The target was a bacterial YheU family protein.

Target sequence: MIIPIDRLDSGTLVAIIDEFILREGTDYGLEECSHSQKVEQIQEQLKSGQLVIVFSEAYETVNIMLAEQFQQQSLEDSGEE

Starting antibody Fv: VH: QVQLQQSGAEVMKPGASVKISCKGTGYTSTPYFMEWVKQRPGHGLERIGEIFSYKSYINYNEKFRGKATFTADKSSKTAYMQLSSLTSEDSAVYYCARYDISEPEYLYWGQGTSVTVSS VL: DVLMTQTPLSLPVSLGDQASISCRSSQSLIFFFGTNKLEWYLQKPGQSPKLLIYKASNRASGVPDRFSGSGSGTDFTLKISRVEAEDLGVYYCFQMLNSNHTFGGGTKLEIK

Structure prediction before any mutation:
């Protein structure tokens, strides 16, 4: 399920983003930015809807992913195109 | 209907530890914060901290860091708060409260657990 | 930390009166999308607190329309248009902007 960012407090949101940055490393093409600059960039992408926060009950995980990728995975799971 | 059932009243000696439980029933599987709140007799509400669902996202009010420890057990749907090194200042009613992330108006409080610290 | 200041501490009323309770935060509570991270609670004697208002102005489910919240940023008001006996108790504002959530000191609504 998607977690709306305005339902989180600022500290918890940053903690989720920090985990995402650690896990993804260089995968999103983040350049030589400070950690705080990476956090701000991800916050902007969450605010625009380019990124979404997804909670998986089955795995009890919180992930950040591209909204387009989440939508594509939902179509593939349902067998639709 | 969501319900939070807390463990019964405790009478404790100074220096002891106590563990308060908060068991949830009747709710759907959604992400939430479990908040812990203190209320001394004749005083207002004082927030102790929170735990996000059953994960390691734990945020303590700095005043309670080292005093309170949060844990949770997903299989029993029970959250716990342990208070250590009890003093008379710890005599209070303690509440758990559930904040459902997906539904802001689904906020539920436990009935409270009275802790009395006496010699 | 965000300090929450409530006024008055005690508000004596007659049944049917309008009541107004103020809450001021030490910093703006505006979050993403202009959302104010402020809640109002009522605690009746011997009971757990109950949510009245979330996001500064939205009534929780089952809360009568005589309750209204207003304000933005640092200044917030809870109004009760016609006080009933069931409205008596202590009112708290609560901020959820940062991870160190804080309550106001409370306002006791009581009969004159």
């Amino acid at each position: 399920m998607i977690i709306p960012i305005d339902r989180l407090d600022s500290g918890t949101l940053v903690a989720i983003i920090d985990e995402f940055i650690l896990r993804e490393g260089t995968d999103y093409g983040l350049e030589e930015c400070s950690h705080s600059q990476k956090v701000e960039q991800i916050q902007e992408q969450l605010k625009s809807g380019q990124l979404v926060i997804v909670f998986s009950e089955a795995y009890e995980t919180v992930n950040i992913m591209l909204a387009e990728q989440f939508q594509q995975q939902s179509l593939e799971d349902s067998g639709e195109e | 209907q969501v319900q939070l059932q807390q463990s019964g009243a405790e009478v404790m000696k100074p220096g002891a530890s106590v563990k308060i439980s908060c068991k949830g029933t009747g709710y759907t599987s959604t992400p939430y914060f479990m908040e812990w709140v203190k209320q001394r007799p004749g005083h207002g509400l004082e927030r102790i901290g929170e735990i996000f669902s059953y994960k390691s996202y734990i945020n303590y009010n700095e005043k309670f860091r080292g005093k309170a420890t949060f844990t949770a057990d997903k299989s029993s749907k029970t959250a716990y708060m342990q208070l250590s090194s009890l003093t008379s200042e710890d005599s209070a009613v303690y509440y758990c409260a559930r904040y459902d992330i997906s539904e802001p108006e689904y906020l539920y409080w436990g009935q409270g657990t009275s802790v009395t610290v006496s010699s | 930390d965000v300090l929450m200041t409530q006024t008055p501490l005690s508000l004596p009323v007659s049944l049917g009166d309008q009541a107004s309770i103020s809450c001021r935060s030490s910093q703006s509570l505006i979050f993403f999308f202009g959302t104010n991270k402020l809640e109002w609670y009522l605690q009746k004697p011997g009971q757990s607190p109950k949510l009245l208002i979330y996001k500064a102005s939205n009534r929780a489910s089952g809360v009568p329309d005589r309750f209204s919240g207003s304000g933005s940023g640092t200044d917030f008001t809870l109004k009760i248009s016609r006080v009933e006996a069931e409205d008596l108790g202590v009112y708290y504002c609560f901020q959820m902007l940062n991870s160190n959530h804080t309550f106001g000191g409370g306002t006791k609504l009581e009969i004159k």

Every structure and every gain or loss in binding described here came from computation, and none was checked by experiment.

Variant 1 put phenylalanine in place of L:Met96 and glycine in place of L:Leu97 (H: and L: mark the antibody's heavy and light chains, unprefixed residues are the target's, and each chain is numbered sequentially). In CDR-L3, the methionine had grazed Asp9, and the leucine's backbone had hydrogen-bonded to Ser10. The variant was predicted to bind worse than the starting design, which remained the running best. Its pose was uncertain, but glycine may have loosened the bonding backbone.

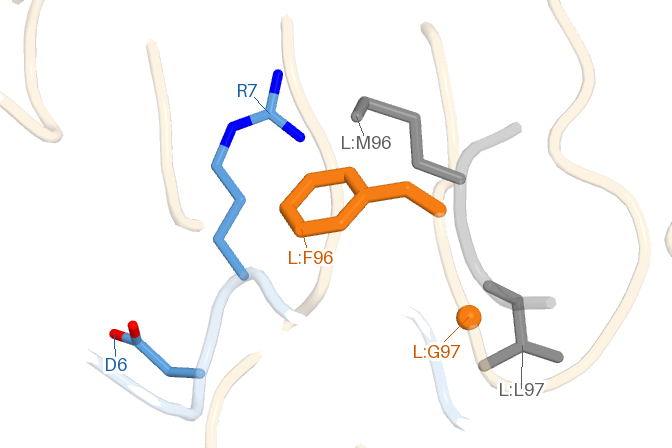
Phenylalanine at L:96 and glycine at L:97 near Asp6 and Arg7, with old side chains gray, new ones orange and target residues blue. Only one of the repeated predictions is pictured each time, with dashes for its possible hydrogen bonds; a bond that most other predictions lack is treated as absent in the text.

Variant 2 had tyrosine in place of H:Asp100, lysine in place of H:Pro104 and tyrosine in place of L:His101. The aspartate's backbone had bonded to Arg7, the proline had rested against it, and the histidine had bonded to Asp9. Predicted binding was far worse. No reliable placement emerged, though lysine beside Arg7 could have brought repulsion.

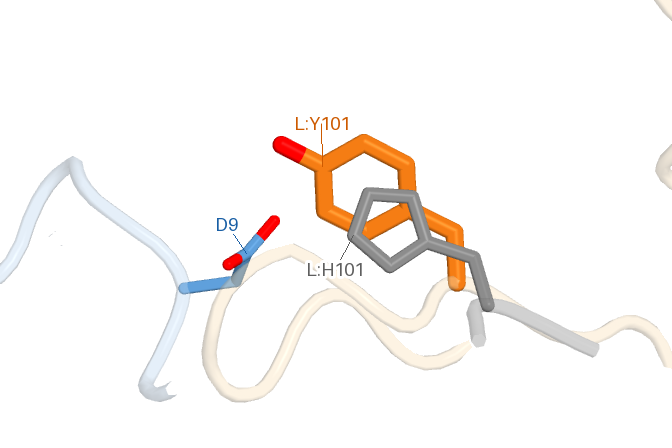
Tyrosine at L:101 by Asp9, overlaid on the earlier design's pose.

Variant 3 carried glycine in place of H:Ser29, which had leaned on Glu57, and methionine in place of H:Ile101, whose backbone had bonded to Arg7. It was predicted to bind far worse. Its contacts could not be established; both mutations may have added unwelcome flexibility.

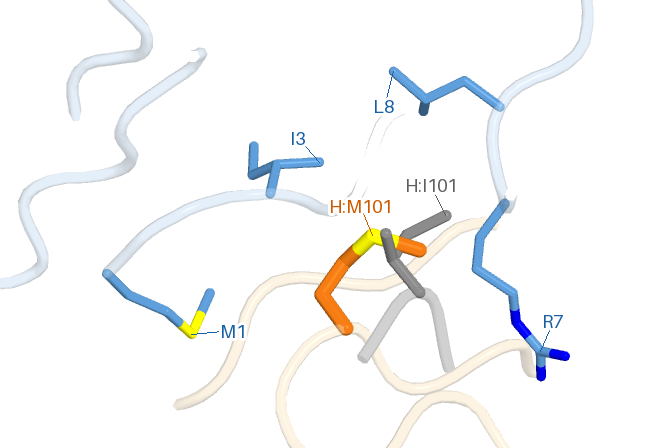
Methionine at H:101 with Met1, Ile3, Arg7 and Leu8.

Variant 4 altered CDR-L1, with leucine in place of L:Phe32 and glycine in place of L:Lys37. The ring had lain against Ile5, Leu13 and Gln43, while the lysine had bonded to the backbone of Asp6 and Leu8. The prediction was for worse binding, with no trustworthy pose. Glycine could not have supplied those bonds, and leucine offered less packing surface.

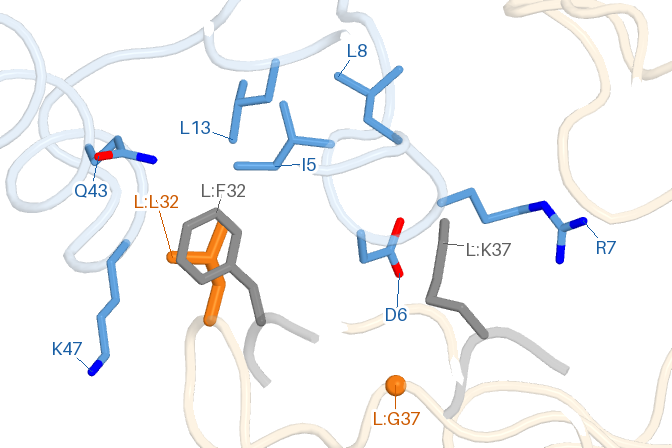
Leucine at L:32 and glycine at L:37 among Ile5, Asp6, Leu8, Leu13 and Gln43.

Variant 5 used tryptophan in place of H:Tyr57 and leucine in place of L:Phe31. The tyrosine had covered the helical residues Ala15, Ile16 and Glu19, hydrogen-bonding to the last, and the phenylalanine had met Asp6 and Ser10. The pair was predicted to bind far worse. The geometry was unresolved, leaving excess bulk at one site and a lost ring at the other as possible causes.

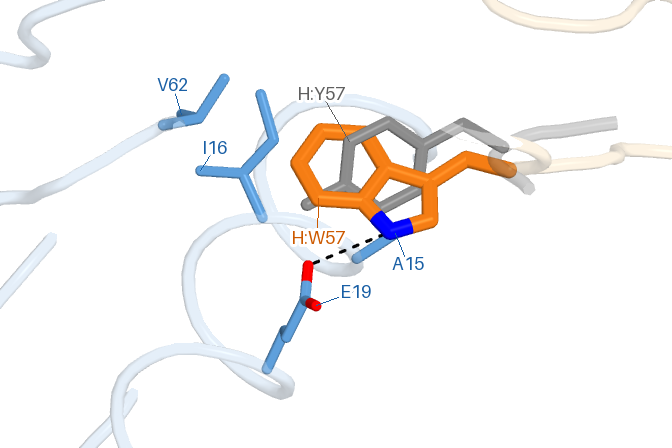
Tryptophan at H:57 with Ala15, Ile16, Glu19 and Val62.

Variant 6 brought asparagine in place of H:Glu50, which had sat near the similarly charged Asp9, and histidine in place of H:Ile101, the backbone partner of Arg7. Far worse binding was predicted, without a dependable structure. Any relief of repulsion was perhaps outweighed by a polar ring fitting poorly in CDR-H3.

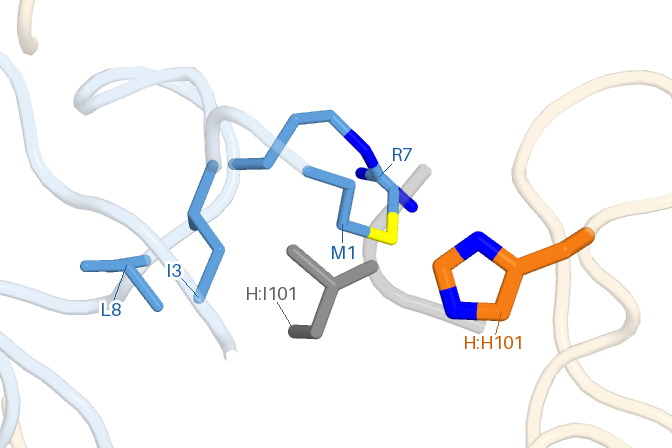
Histidine at H:101 near Ile3, Arg7 and Leu8, overlaid on the earlier design's pose.

Variant 7 had glycine in place of H:Pro31 and aspartate in place of L:Ser99. The proline had nestled against Met1, Ile3 and Phe55; the serine had only brushed Asp9 and Gly11. This design was predicted to bind worse and could not be placed with confidence. Lost hydrophobic packing or a new negative charge near Asp9 could each have contributed.

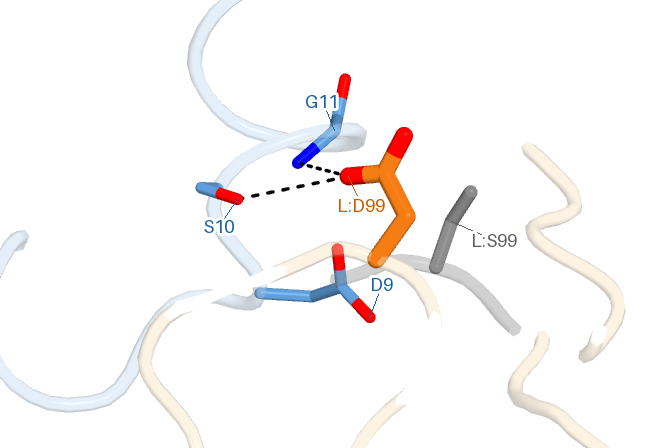
Aspartate at L:99 beside Asp9, Ser10 and Gly11.

Variant 8 combined tryptophan in place of H:Tyr57, threonine in place of H:Ser102 and glutamine in place of L:His101. The old residues had respectively covered Ala15, Ile16 and Glu19, skimmed Met1 and bonded to Asp9. It was predicted to bind worse. No firm pose explained this, although a second setback with tryptophan suggested that it was too large for that helix face.

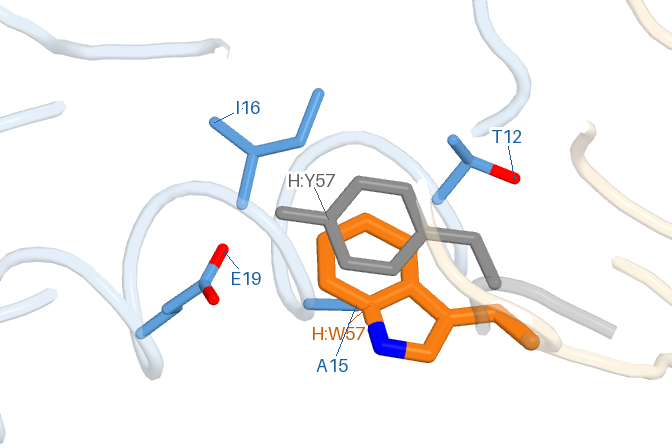
Tryptophan at H:57 with Thr12, Ala15, Ile16 and Glu19.

Variant 9 put histidine in place of H:Lys55, which had scarcely reached Glu60, and tyrosine in place of H:Ile101, bonded through its backbone to Arg7. Binding was predicted to be far worse, and the arrangement stayed unclear. A large ring may have displaced that backbone.

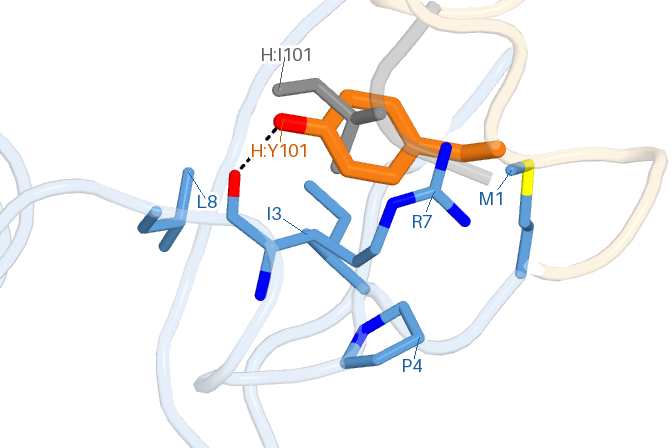
Tyrosine at H:101 among Ile3, Pro4, Arg7 and Leu8.

Variant 10 had lysine in place of H:Tyr57, removing the ring and hydroxyl that met Glu19, and tryptophan in place of L:Lys37, the donor to the backbone of Asp6 and Leu8. It was predicted to bind far worse, with no credible pose. Like glycine, tryptophan probably could not imitate an amine reaching two backbone carbonyls.

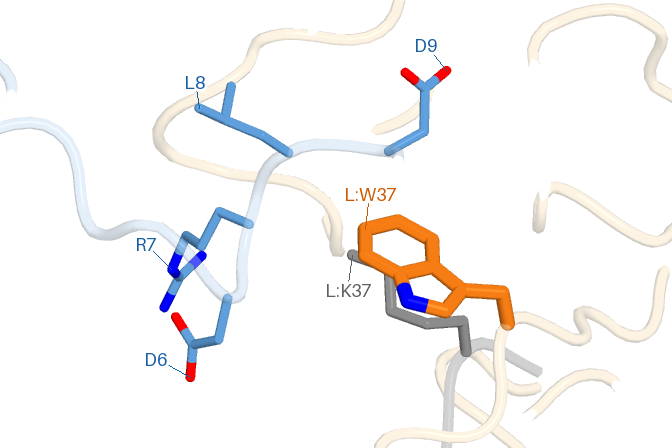
Tryptophan at L:37 beside Asp6, Arg7, Leu8 and Asp9.

Variant 11 carried alanine in place of H:Asp100 and glutamate in place of H:Ile101, both of which had bonded to Arg7 through their backbones. Far worse predicted binding followed, again with undetermined contacts. Although never changed alone, H:Ile101 had now been replaced in four poor variants, suggesting that its branched, nonpolar side chain helped seat the loop.

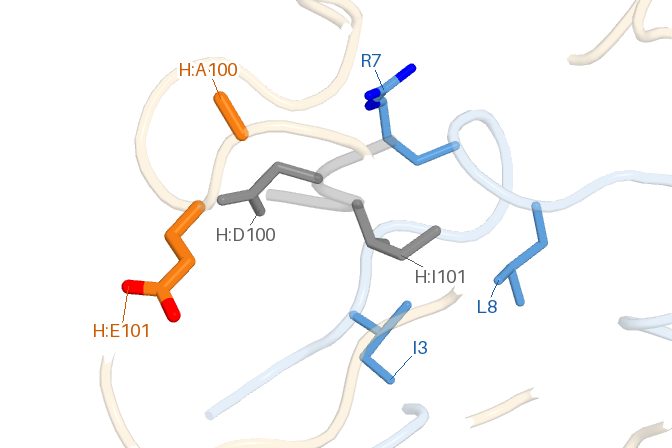
Alanine at H:100 and glutamate at H:101 near Ile3, Arg7 and Leu8, overlaid on the earlier design's pose.

Variant 12 introduced isoleucine in place of H:Ser102, which had skimmed Met1, and tyrosine in place of L:Phe32, which had touched Ile5, Leu13 and Gln43. It was predicted to bind better and became the running best. The isoleucine packed against Met1, Ile3 and Phe55, taking over the first two from H:Pro31, and its backbone bonded to Arg7. The tyrosine kept Ile5 and Leu13 and traded Gln43 for Leu46 and Lys47. Fuller coverage of these hydrophobic patches likely helped, as might a new bond from H:Tyr54 to Glu19.

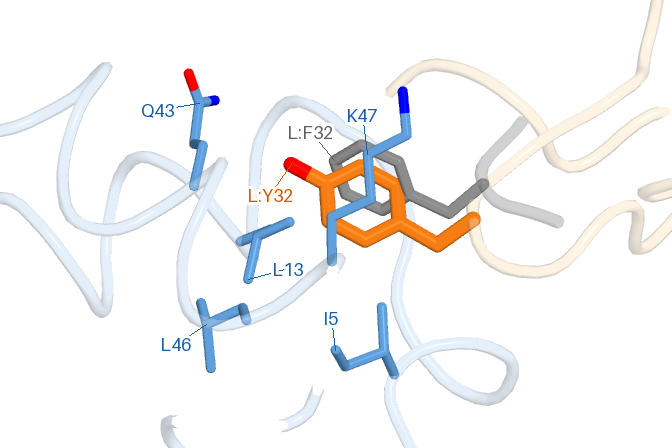
Tyrosine at L:32 with Ile5, Leu13, Gln43, Leu46 and Lys47.

Variant 13 put leucine in place of L:Phe31, then against Ile5 and Ser10, and glutamine in place of L:Tyr32, against Ile5, Leu13, Leu46 and Lys47. The design was predicted to bind far worse than the running best. Its pose was unreliable, but the result fitted the earlier hints that this surface preferred aromatic rings in CDR-L1.

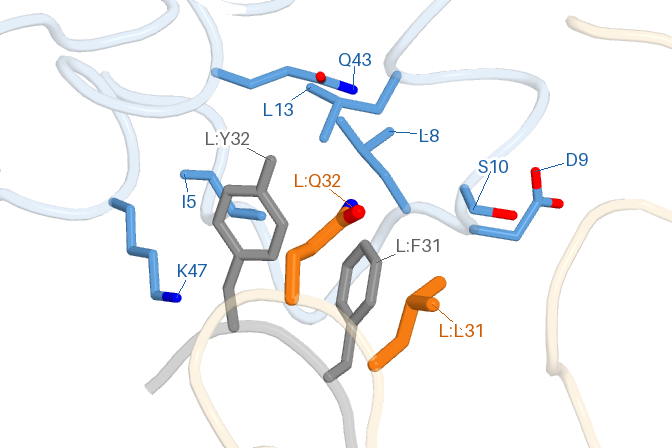
Leucine at L:31 and glutamine at L:32 near Ile5, Ser10, Leu13 and Lys47, overlaid on the earlier design's pose.

Variant 14 had threonine in place of H:Ser29 and leucine in place of H:Tyr54. The serine had lightly touched Phe55, Glu57 and Glu60; the tyrosine had bonded to Glu19 and lain against Thr61 and Val62. Predicted binding was about the same, so neither mutation was kept. Threonine bonded to Glu57 and leucine met Phe55 and Glu60, gains perhaps offset by the missing Glu19 bond and by H:Phe52 leaving Thr12 and Ile16.

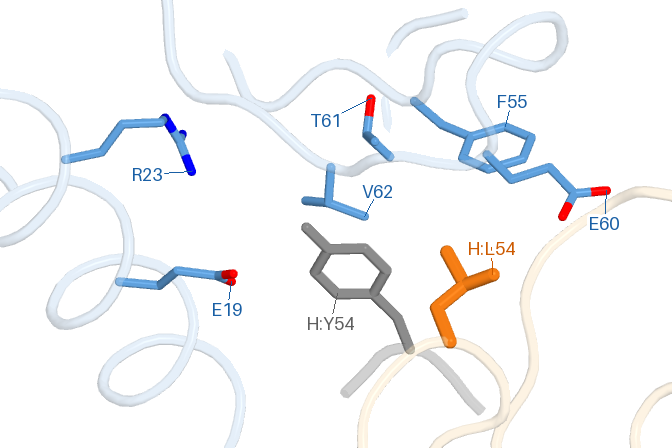
Leucine at H:54 with Glu19, Phe55, Glu60, Thr61 and Val62.

Variant 15 changed CDR-H2, with isoleucine in place of H:Tyr57, which had touched Ala15 and bonded to Glu19, and leucine in place of H:Asn59, which had made no lasting contact. Better binding was predicted, making this the running best. Isoleucine retained Ala15, leucine covered Gly11 and Thr12, and H:Glu50 gained a bond to Thr12, although H:Ile102 lost its contacts with Ile3, Arg7 and Phe55. Aliphatic side chains plausibly suited the small residues of this helix face, and the bond from H:Tyr57 appeared dispensable.

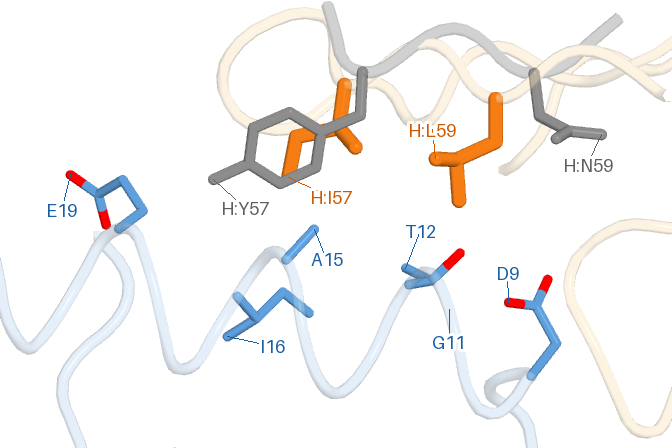
Isoleucine at H:57 and leucine at H:59 along Gly11, Thr12, Ala15 and Glu19.

Variant 16 used proline in place of H:Ile57, serine in place of H:Leu59 and tyrosine in place of L:Phe31. The old residues had respectively touched Ala15, Gly11 with Thr12, and Asp6 with Ser10. It was predicted to bind worse. Tyrosine added bonds to the backbone of Leu8 and Ser10, but proline shifted to Thr12, serine made no stable contact, and H:Glu50 and H:Phe52 let go of Thr12. The weakened hold on the helix probably outweighed the new bonds.

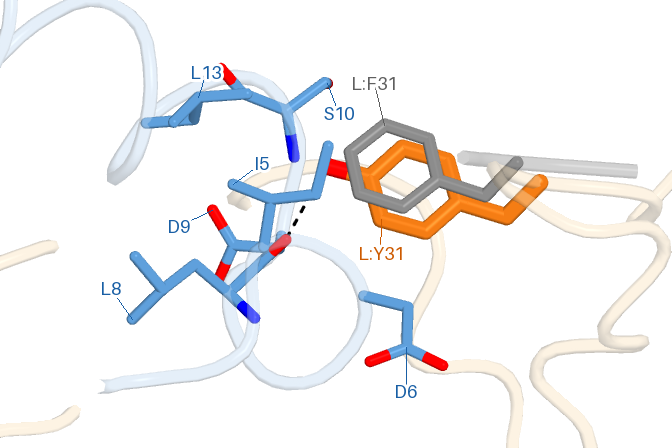
Tyrosine at L:31 with Asp6, Leu8, Asp9 and Ser10.

Variant 17 had leucine in place of H:Thr30, which had touched Met1, and alanine in place of L:His101, which had packed against and bonded to Asp9. It was predicted to bind about as well as the running best and was not carried forward. Leucine reached Met1, Phe55 and Glu57, while alanine lost Asp9 and H:Asp100 lost its bond to Arg7. The changes may have cancelled, but the histidine did not seem essential.

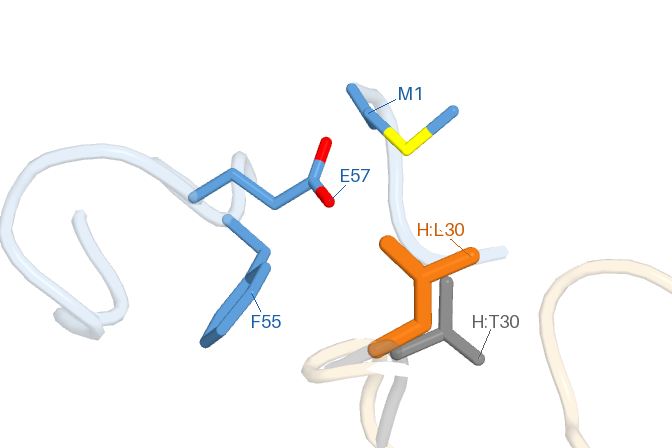
Leucine at H:30 with Met1, Phe55 and Glu57.

Variant 18 combined alanine in place of H:Thr30, proline in place of H:Ser53 and phenylalanine in place of H:Tyr54. The threonine had touched Met1, the serine had made no steady contact, and the tyrosine had packed against Glu19, Thr61 and Val62, bonding to Glu19 and the Val62 backbone. The variant was predicted to bind better and became the running best. Phenylalanine lay against Phe55, Glu60 and Thr61, with a backbone bond to Thr61. Alanine only grazed Phe55, but H:Ser29 engaged Glu57 and H:Pro31 regained Ile3, while H:Phe33 left Leu8 and Thr12. Proline made no steady contact and may have stiffened CDR-H2, helping the ring settle on the target's strands, though no mutation could be credited alone.

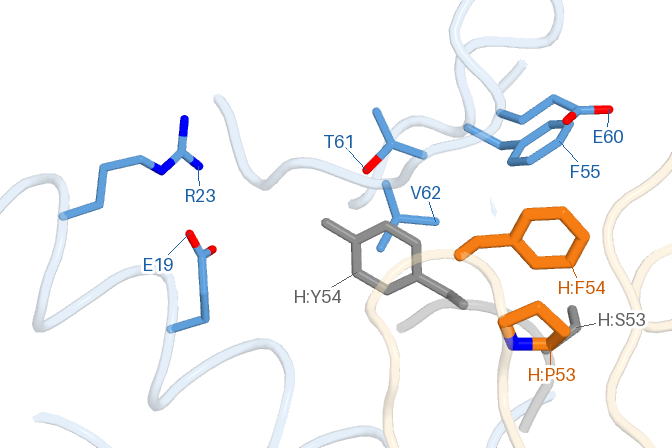
Proline at H:53 and phenylalanine at H:54 near Phe55, Glu60, Thr61 and Val62.

Variant 18 was the best overall and was predicted to bind far better than the start, with moderate confidence in its modelled interface. It carried H:Ala30, H:Pro53, H:Phe54, H:Ile57, H:Leu59, H:Ile102 and L:Tyr32.

Final sequence: VH: QVQLQQSGAEVMKPGASVKISCKGTGYTSAPYFMEWVKQRPGHGLERIGEIFPFKSIILYNEKFRGKATFTADKSSKTAYMQLSSLTSEDSAVYYCARYDIIEPEYLYWGQGTSVTVSS VL: DVLMTQTPLSLPVSLGDQASISCRSSQSLIFYFGTNKLEWYLQKPGQSPKLLIYKASNRASGVPDRFSGSGSGTDFTLKISRVEAEDLGVYYCFQMLNSNHTFGGGTKLEIK

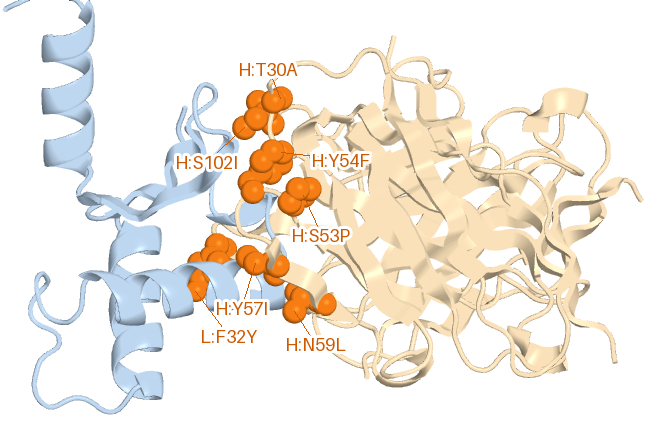
The final complex, with the target pale blue, the binder pale orange and side chains that differ from the start as orange spheres.

The predictions favored hydrogen bonds along Asp6 to Ser10, supplied by lysine at L:37 and the backbones of H:Ile101, H:Ile102 and L:Leu97. Around them, they favored aromatic rings at L:31 to L:33 over Ile5, Asp6, Leu13 and Lys47, and nonpolar residues at H:31 and H:102 against Met1, Ile3 and Phe55. Aliphatic side chains at H:57 and H:59 suited Ala15 and Gly11, while phenylalanine at H:54 covered Phe55, Glu60 and Thr61 and H:Lys55 formed a salt bridge with Glu19.

The predictions disfavored replacing H:Ile101, H:Asp100 or L:Lys37, removing the rings at L:31 and L:32, introducing glycine at contact positions, and putting tryptophan, lysine or proline at H:57. Because every variant combined mutations, these preferences remained inferences about the individual positions.